# Designing a minibinder against a Chloroflexota histidine kinase domain

The binder covered a largely helical surface of the target, where leucines and small side chains lay among polar and charged ones, with a loop at one edge. The target was a signal transduction histidine kinase dimerisation/phosphoacceptor domain-containing protein from Chloroflexota.

Target sequence: MDVTSEIDKLAKCTAELKILAQDDLQRHDLDLIAASIQKFRLNWAERLPPETITPQDRDFLVHKLRTPFNTIVGLSQPGIIEGYQGLDDTQTALYNQIYLTGLAILDYVKSIYTIL

Starting binder, 64 residues: SPEEERQELIDAAENLQSQDRASVPLETIAEVVRKIGEFILENPDLVGEELTDAQAGLPEFAAQ

This is the structural model for those sequences.
């Protein structure tokens, strides 16, 4: 997986949603998603390769890398986004792209740094 | 205090996840995800595995 490319997709979808959003709660949540994406970018840039990391440092690194995605995935969940006012099919498709891409990155990070 | 807020958020997330999914509104789950997300960005030095594990369970609980 090209993680940088996938994160760029999340950032692009989030930026498009911020332009389209008409609900204040939706805008607030999109700001949280955007901030979480930037937090992940910083943590990803500073990561240690899997082959050089100790088991103790691995748990900490995996925690840092996964944490932003709990917010991203949680606030893009299909059932949750139904609560926003004025959500149209274009916005729903962008949220679904954020959700599915977020899950894919989260699964990839888990696979390269953990045995399970 | 931030330490008290962290524990309240952990407790809230774990309490929701201990209930039947059908009895918990999605809006309630979203609010806890949101509040934990805000806390993590505002208090990066107080974030530990207990809080992030509690938050991580909420999207999975919502999907049930």
């Amino acid at each position: 997986m090209d993680v940088t490319s996938e994160i760029d997709k999340l950032a692009k979808c989030t930026a498009e949603l911020k332009i389209l959003a008409q609900d204040d709660l939706q805008r607030h949540d999109l700001d949280l998603i955007a901030a979480s994406i930037q937090k992940f970018r910083l943590n990803w840039a500073e990561r240690l390769p899997p082959e050089t990391i100790t088991p103790q440092d691995r748990d900490f690194l995996v925690h840092k890398l996964r944490t932003p995605f709990n917010t991203i995935v949680g606030l893009s969940q299909p059932g949750i986004i139904e609560g926003y006012q004025g959500l149209d099919d274009t916005q729903t498709a962008l949220y679904n792209q954020i959700y599915l891409t977020g899950l894919a990155i989260l699964d990839y990070v888990k696979s390269i740094y953990t045995i399970l | 205090s931030p330490e008290e807020e962290r524990q309240e958020l952990i407790d809230a997330a774990e309490n929701l996840q201990s209930q039947d999914r059908a009895s918990v509104p999605l809006e309630t789950i979203a609010e806890v995800v949101r509040k934990i997300g805000e806390f993590i960005l505002e208090n990066p030095d107080l974030v530990g595995e207990e809080l992030t594990d509690a938050q991580a369970g909420l999207p999975e609980f919502a999907a049930q």

All structures were predicted, and every binding outcome was inferred from them rather than measured.

At the start, the binder's second helix laid Leu26, Ala30 and Val33 against the target stretch from Gly74 to Ile80, and Arg34, Glu38 and Leu41 against the stretch from Leu25 to Ala35. Its third helix brought Thr52 and Gln55 to target His63, Thr67, Asn70 and Thr71. Each design below was made from, and compared with, the working design, meaning the best binder up to that point.

Design 1. With V33Q, predicted binding was stronger. Binder Val33, in the second helix, had rested against target Gly74 and Leu75. Glutamine kept both contacts and added a hydrogen bond to the backbone of target Asn70, a residue to which binder Gln55 now also bonded. The longer amide side chain probably helped by reaching a polar partner. This became the working design.

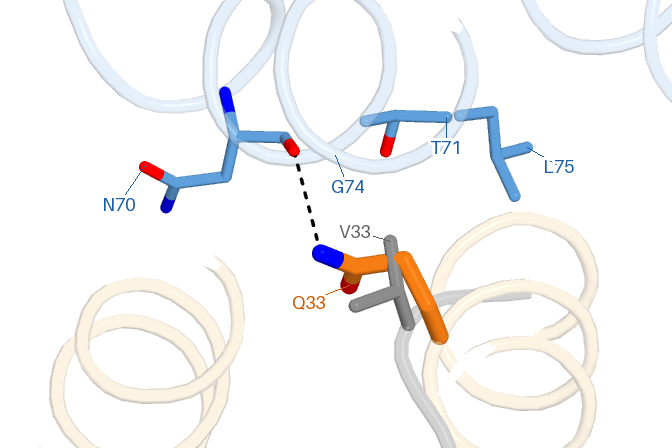
V33Q beside target Asn70, Thr71, Gly74 and Leu75, with the old side chain gray, the new one orange and target residues blue. The close-ups each come from a single predicted structure, whose polar contacts are dashed; a bond that most other predictions lack is treated as absent in the text.

Design 2. A30G, E38R and A56R together were computed to be highly unfavorable. Binder Gly30 only grazed target Ile80, and binder Arg38 lost the glutamate's hydrogen bond to target His28. In the binder's third helix, Arg56 met target Asn70 but put a positive charge near target Arg66. Lost contacts and repulsion may both have contributed.

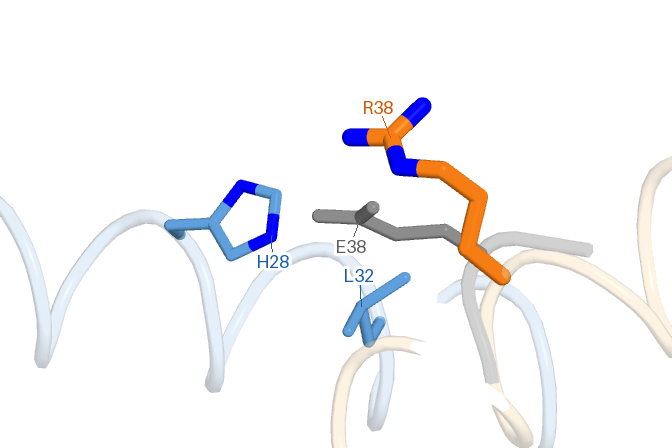
E38R with target His28 and Leu32.

Design 3. L26Q, R34L and G48T made the modelled interaction much weaker, and the binder could no longer be placed reliably. Binder Arg34 had formed a salt bridge with target Asp29 while lying along target Leu25, His28 and Leu32. Leucine could not supply that charge, although the changes at binder Leu26 and loop residue Gly48 may also have mattered.

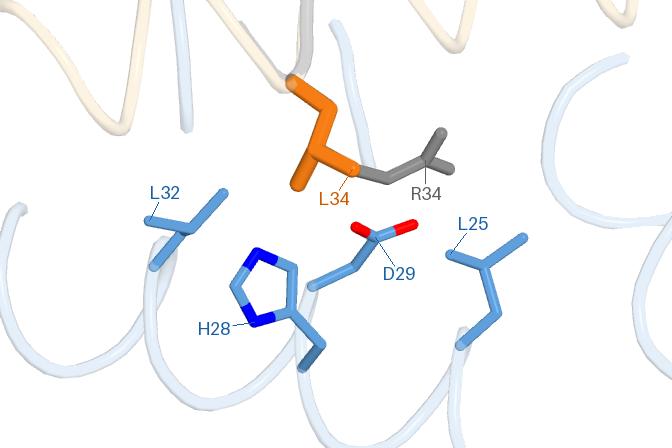
R34L laid onto the earlier pose, with target Leu25, His28, Asp29 and Leu32.

Design 4. Q55F was computed to be unfavorable. Binder Gln55 had hydrogen-bonded to target Asn70 and Thr71. The phenylalanine ring lay against both and against target Thr67, but could form neither bond, and binder Gln33 and Thr52 also lost their bonds to target Asn70. Extra packing apparently did not make up for this polar network.

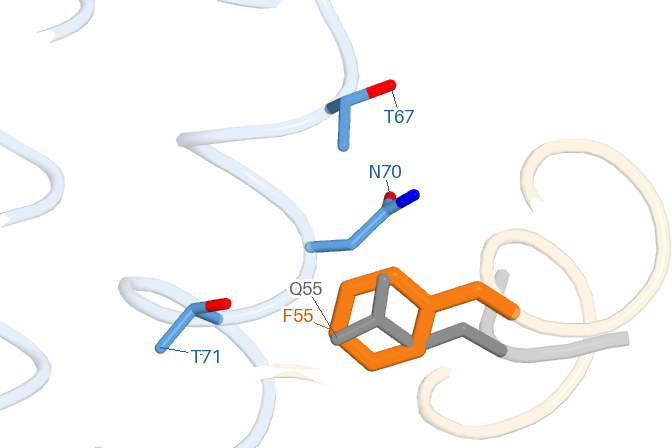
Q55F with target Thr67, Asn70 and Thr71.

Design 5. After Q55L, predicted binding was much weaker, with no dependable placement on the target. Leucine is close to glutamine in size but lacks its amide. Together with the phenylalanine result, this suggested that binder position 55 needed hydrogen bonding more than hydrophobic bulk.

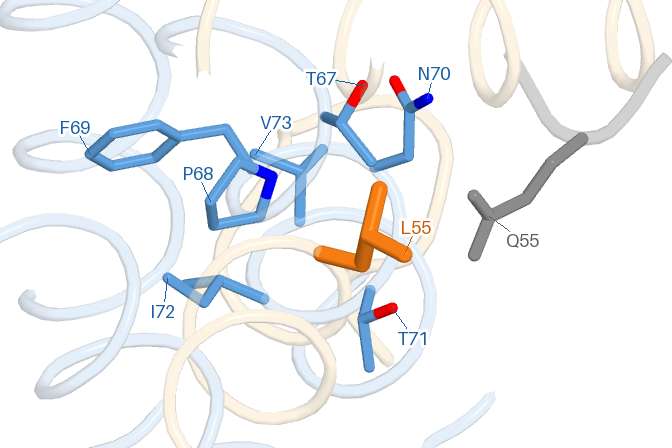
Q55L laid onto the earlier pose, with target Thr67 through Val73.

Design 6. The modelled interaction got much weaker with I29D, P59V and A62E. Aspartate at binder position 29 gave up most of isoleucine's contact with target Ile80, plausibly because a charge suited that nonpolar neighbor poorly. Binder Pro59 had made a backbone hydrogen bond to target Gln77, whereas the new Val59 and Glu62 found no lasting partner. The binder shifted, bringing its residues 24 to 26 onto target Asn70.

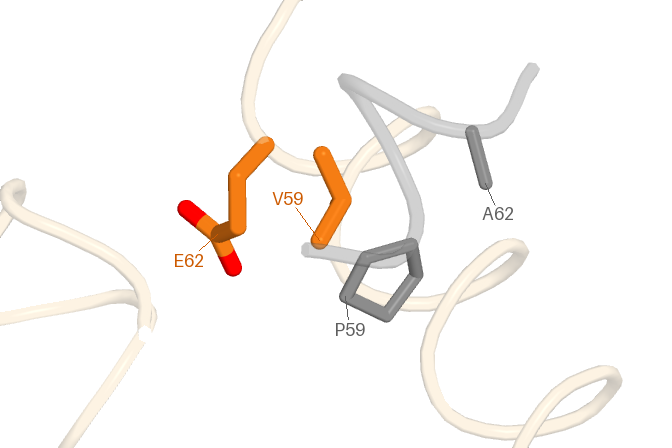
P59V and A62E, with the old binder laid onto the new pose and no target residue near enough to draw.

Design 7. L26S weakened predicted binding. Binder Leu26 had covered target Gly79 and Ile80, and serine traded that packing for a hydrogen bond to the backbone of the same glycine. Binder Gln33, Thr52 and Gln55 also lost hydrogen bonds. Nonpolar coverage seemed more useful here than a small polar contact.

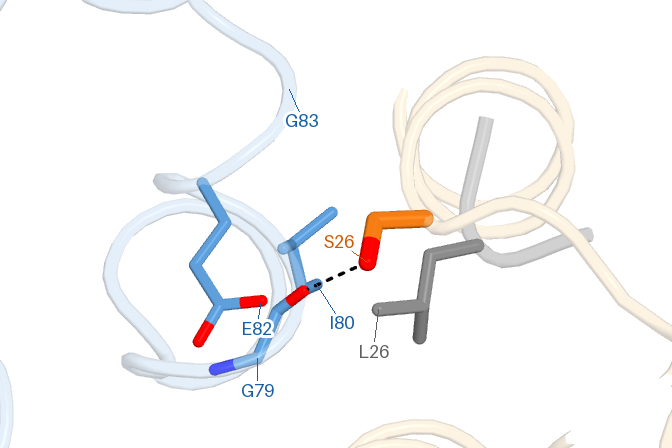
L26S with target Gly79, Ile80, Glu82 and Gly83.

Design 8. With L41A, the modelled interaction got weaker. Binder Leu41 had reached from the second helix to target Leu32 and Ala35, while alanine kept no consistent contact. Its methyl group was probably too short to cover this hydrophobic patch.

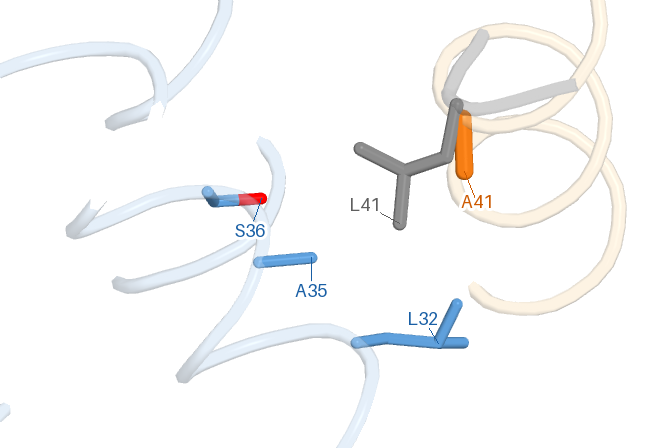
L41A with target Leu32, Ala35 and Ser36.

Design 9. The combination of R34I, G48S and A56N was computed to be very unfavorable and gave no trustworthy bound arrangement. Binder Gly48 and Ala56 had only brushed the target, so losing binder Arg34 and its salt bridge to target Asp29 was the likeliest cause, though this design did not isolate it.

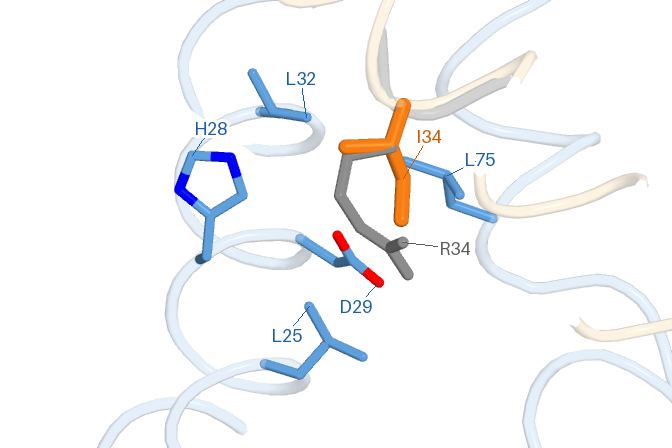
R34I laid onto the earlier pose, with target Leu25, His28, Asp29, Leu32 and Leu75.

Design 10. I29L, Q55M and P59Q left predicted binding far weaker. Binder Leu29 scarcely reached target Ile80, and binder Met55 stayed against target Asn70 without the former hydrogen bonds to it and to Thr71. Binder Gln59 gained a bond to the target Asn70 backbone, but binder Gln33 lost its own. The new contacts apparently fell short of replacing the old.

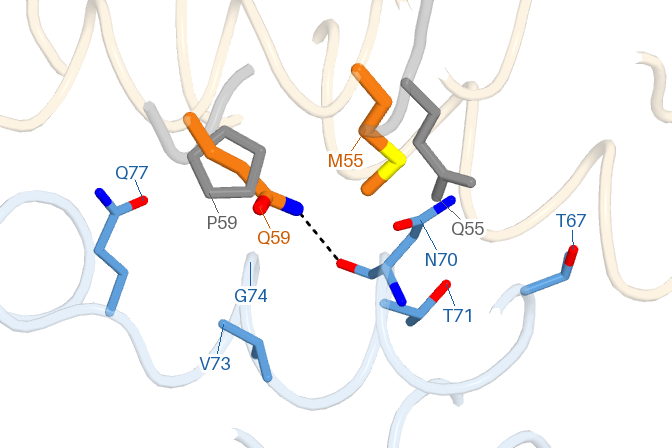
P59Q and Q55M with target Thr67, Asn70, Thr71, Val73, Gly74 and Gln77.

Design 11. For L26K, L41I and E49K, the modelled interaction was much weaker. Binder Lys26 exchanged contact with target Ile80 for a salt bridge to target Glu82, binder Ile41 touched target Ala35 but no longer Leu32, and binder Lys49 remained marginal beside target His63. Poorer packing at the former leucine positions may have outweighed the gains, which included new contacts from binder Phe61.

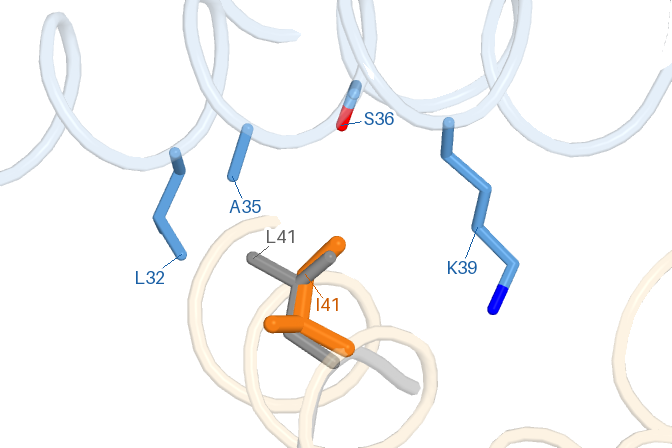
L41I with target Leu32, Ala35, Ser36 and Lys39.

Design 12. E38Q was computed to be strongly unfavorable. Glutamine at binder position 38 still lay against target Leu32 but lost the hydrogen bond and packing with target His28. Farther away, binder Gln33 and Gln55 lost their bonds to target Asn70. Since the side chain's shape hardly changed, the histidine probably preferred a negatively charged carboxylate.

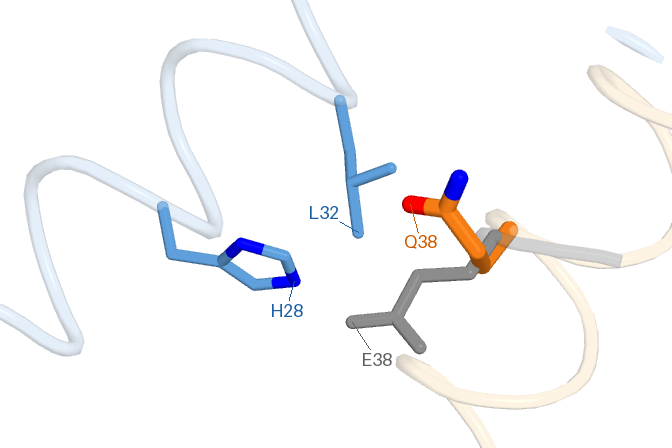
E38Q with target His28 and Leu32.

Design 13. Predicted binding was far weaker with R34F, and the binder's position became uncertain. A ring offered bulk for target Leu25 and Leu32 but no charge for target Asp29. This change isolated binder position 34 and, in line with the leucine and isoleucine variants, pointed to a need for arginine's charge and flexible reach.

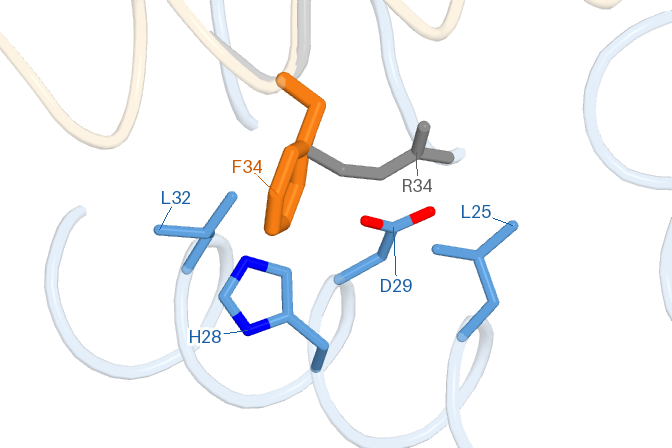
R34F laid onto the earlier pose, with target Leu25, His28, Asp29 and Leu32.

Design 14. T28D left predicted binding essentially unchanged. Neither threonine nor aspartate at this spot in the binder's second helix engaged the target consistently, which probably explained the tolerance. The change was not carried forward.

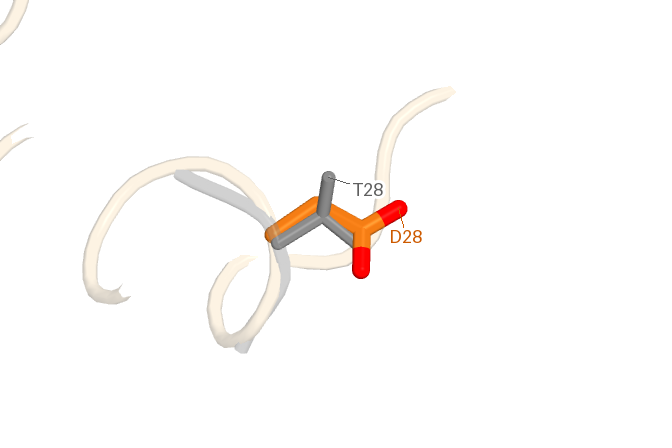
T28D, with no target residue near enough to draw.

Design 15. Q33D, Q55F and A62S greatly weakened the modelled interaction, leaving no credible docked structure. The binder lost both glutamines that had hydrogen-bonded around target Asn70, while its Ala62 had only skimmed target Gln77. Q55F alone had been less damaging, so the other changes probably added to the cost.

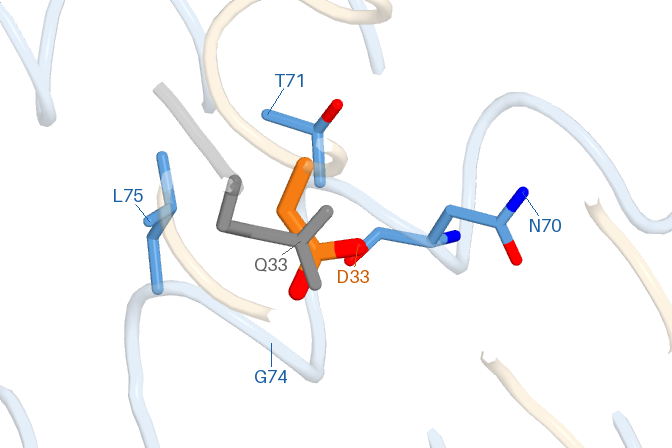
Q33D with target Asn70, Thr71, Gly74 and Leu75.

Design 16. Together, G37F, A56Q and A62E were computed to be highly unfavorable, and no binding mode was well defined. Binder Gly37 had sat at the fringe of contact with target Leu32 and Thr71, so a ring there may have crowded the interface. Its effect could not be separated from those of the third-helix changes.

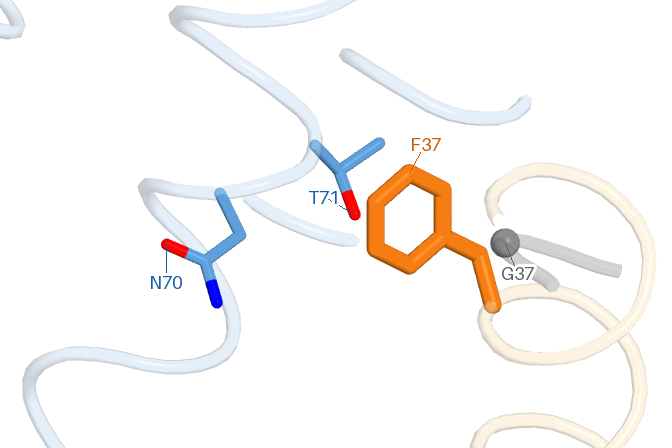
G37F with target Asn70 and Thr71.

Design 17. With E27N, A30F and P59V, the modelled interaction got stronger. Binder Ala30 had touched target Ile80, whereas phenylalanine spread across target Gln77, Pro78, Ile81 and Gly83. Binder Asn27 only grazed target Gly83, and binder Val59 kept the backbone bond to target Gln77. Binder Leu26 moved onto target Ile81, and binder Gln33 lost its bond to target Asn70. The ring's broad packing was a plausible explanation, but it was never tested alone. All three changes entered the working design.

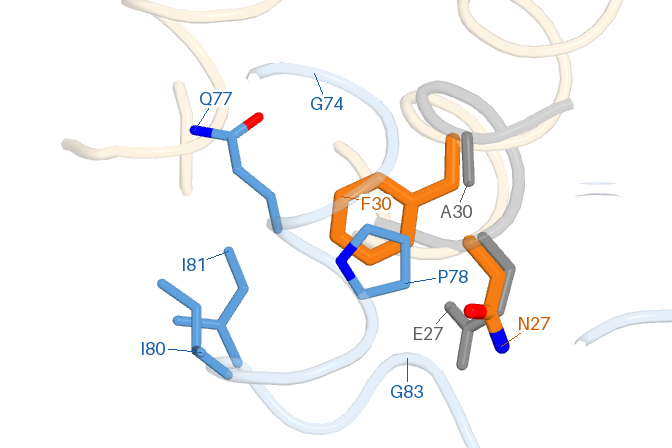
A30F and E27N with target Gly74, Gln77, Pro78, Ile80, Ile81 and Gly83.

Design 18. L41D, E49P and Q55F made predicted binding much weaker, and the complex could not be modelled with confidence. Aspartate put a charge where binder Leu41 had covered target Leu32 and Ala35, and phenylalanine removed the amide that bonded to target Thr71. Proline may also have disturbed the binder's third helix.

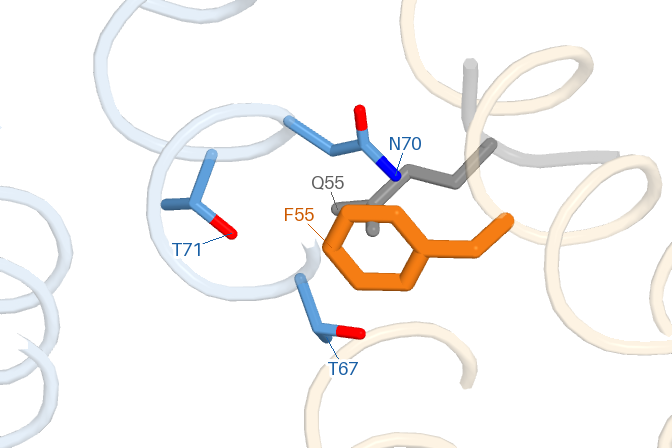
Q55F with target Thr67, Asn70 and Thr71.

The best binder overall was design 17, carrying E27N, A30F, V33Q and P59V. Its predicted binding was much stronger than that of the starting binder, and its interface was modelled with confidence.

Final sequence: SPEEERQELIDAAENLQSQDRASVPLNTIFEVQRKIGEFILENPDLVGEELTDAQAGLVEFAAQ

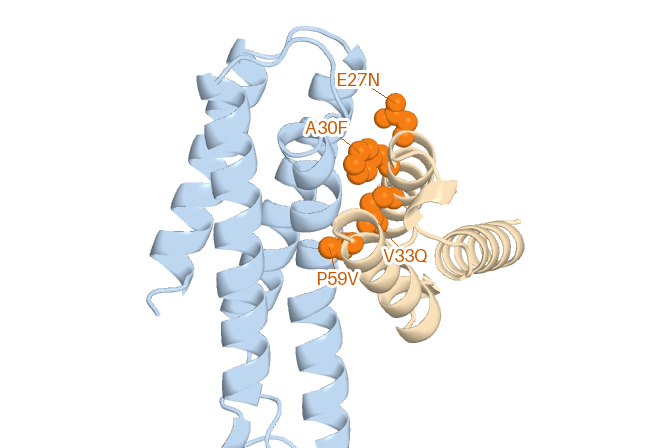
The final complex, with the target pale blue, the binder pale orange and side chains that differ from the start as orange spheres.

The predictions favored a binder with specific polar anchors. These were arginine at position 34 for target Asp29, glutamate at 38 for target His28, and glutamine at 55 for target Asn70 and Thr71. Glutamine was also preferred to valine at binder position 33, over target Gly74 and Leu75, although its hydrogen bond did not persist in the final design.

Around those anchors, the predictions favored nonpolar coverage: binder Leu41 on target Leu32 and Ala35, binder Leu26 on the loop around target Ile81, and probably an aromatic ring at binder position 30 over target Pro78 and Ile81. Binder Ile40 and Thr52 also contacted the target but were never varied. They disfavored hydrophobic replacements at binder positions 34 and 55, removing the negative charge at 38, and shortening the leucines at 26 and 41. Bulk at binder position 37 and positive charge near target Arg66 also looked worth avoiding, though that evidence came only from combined changes.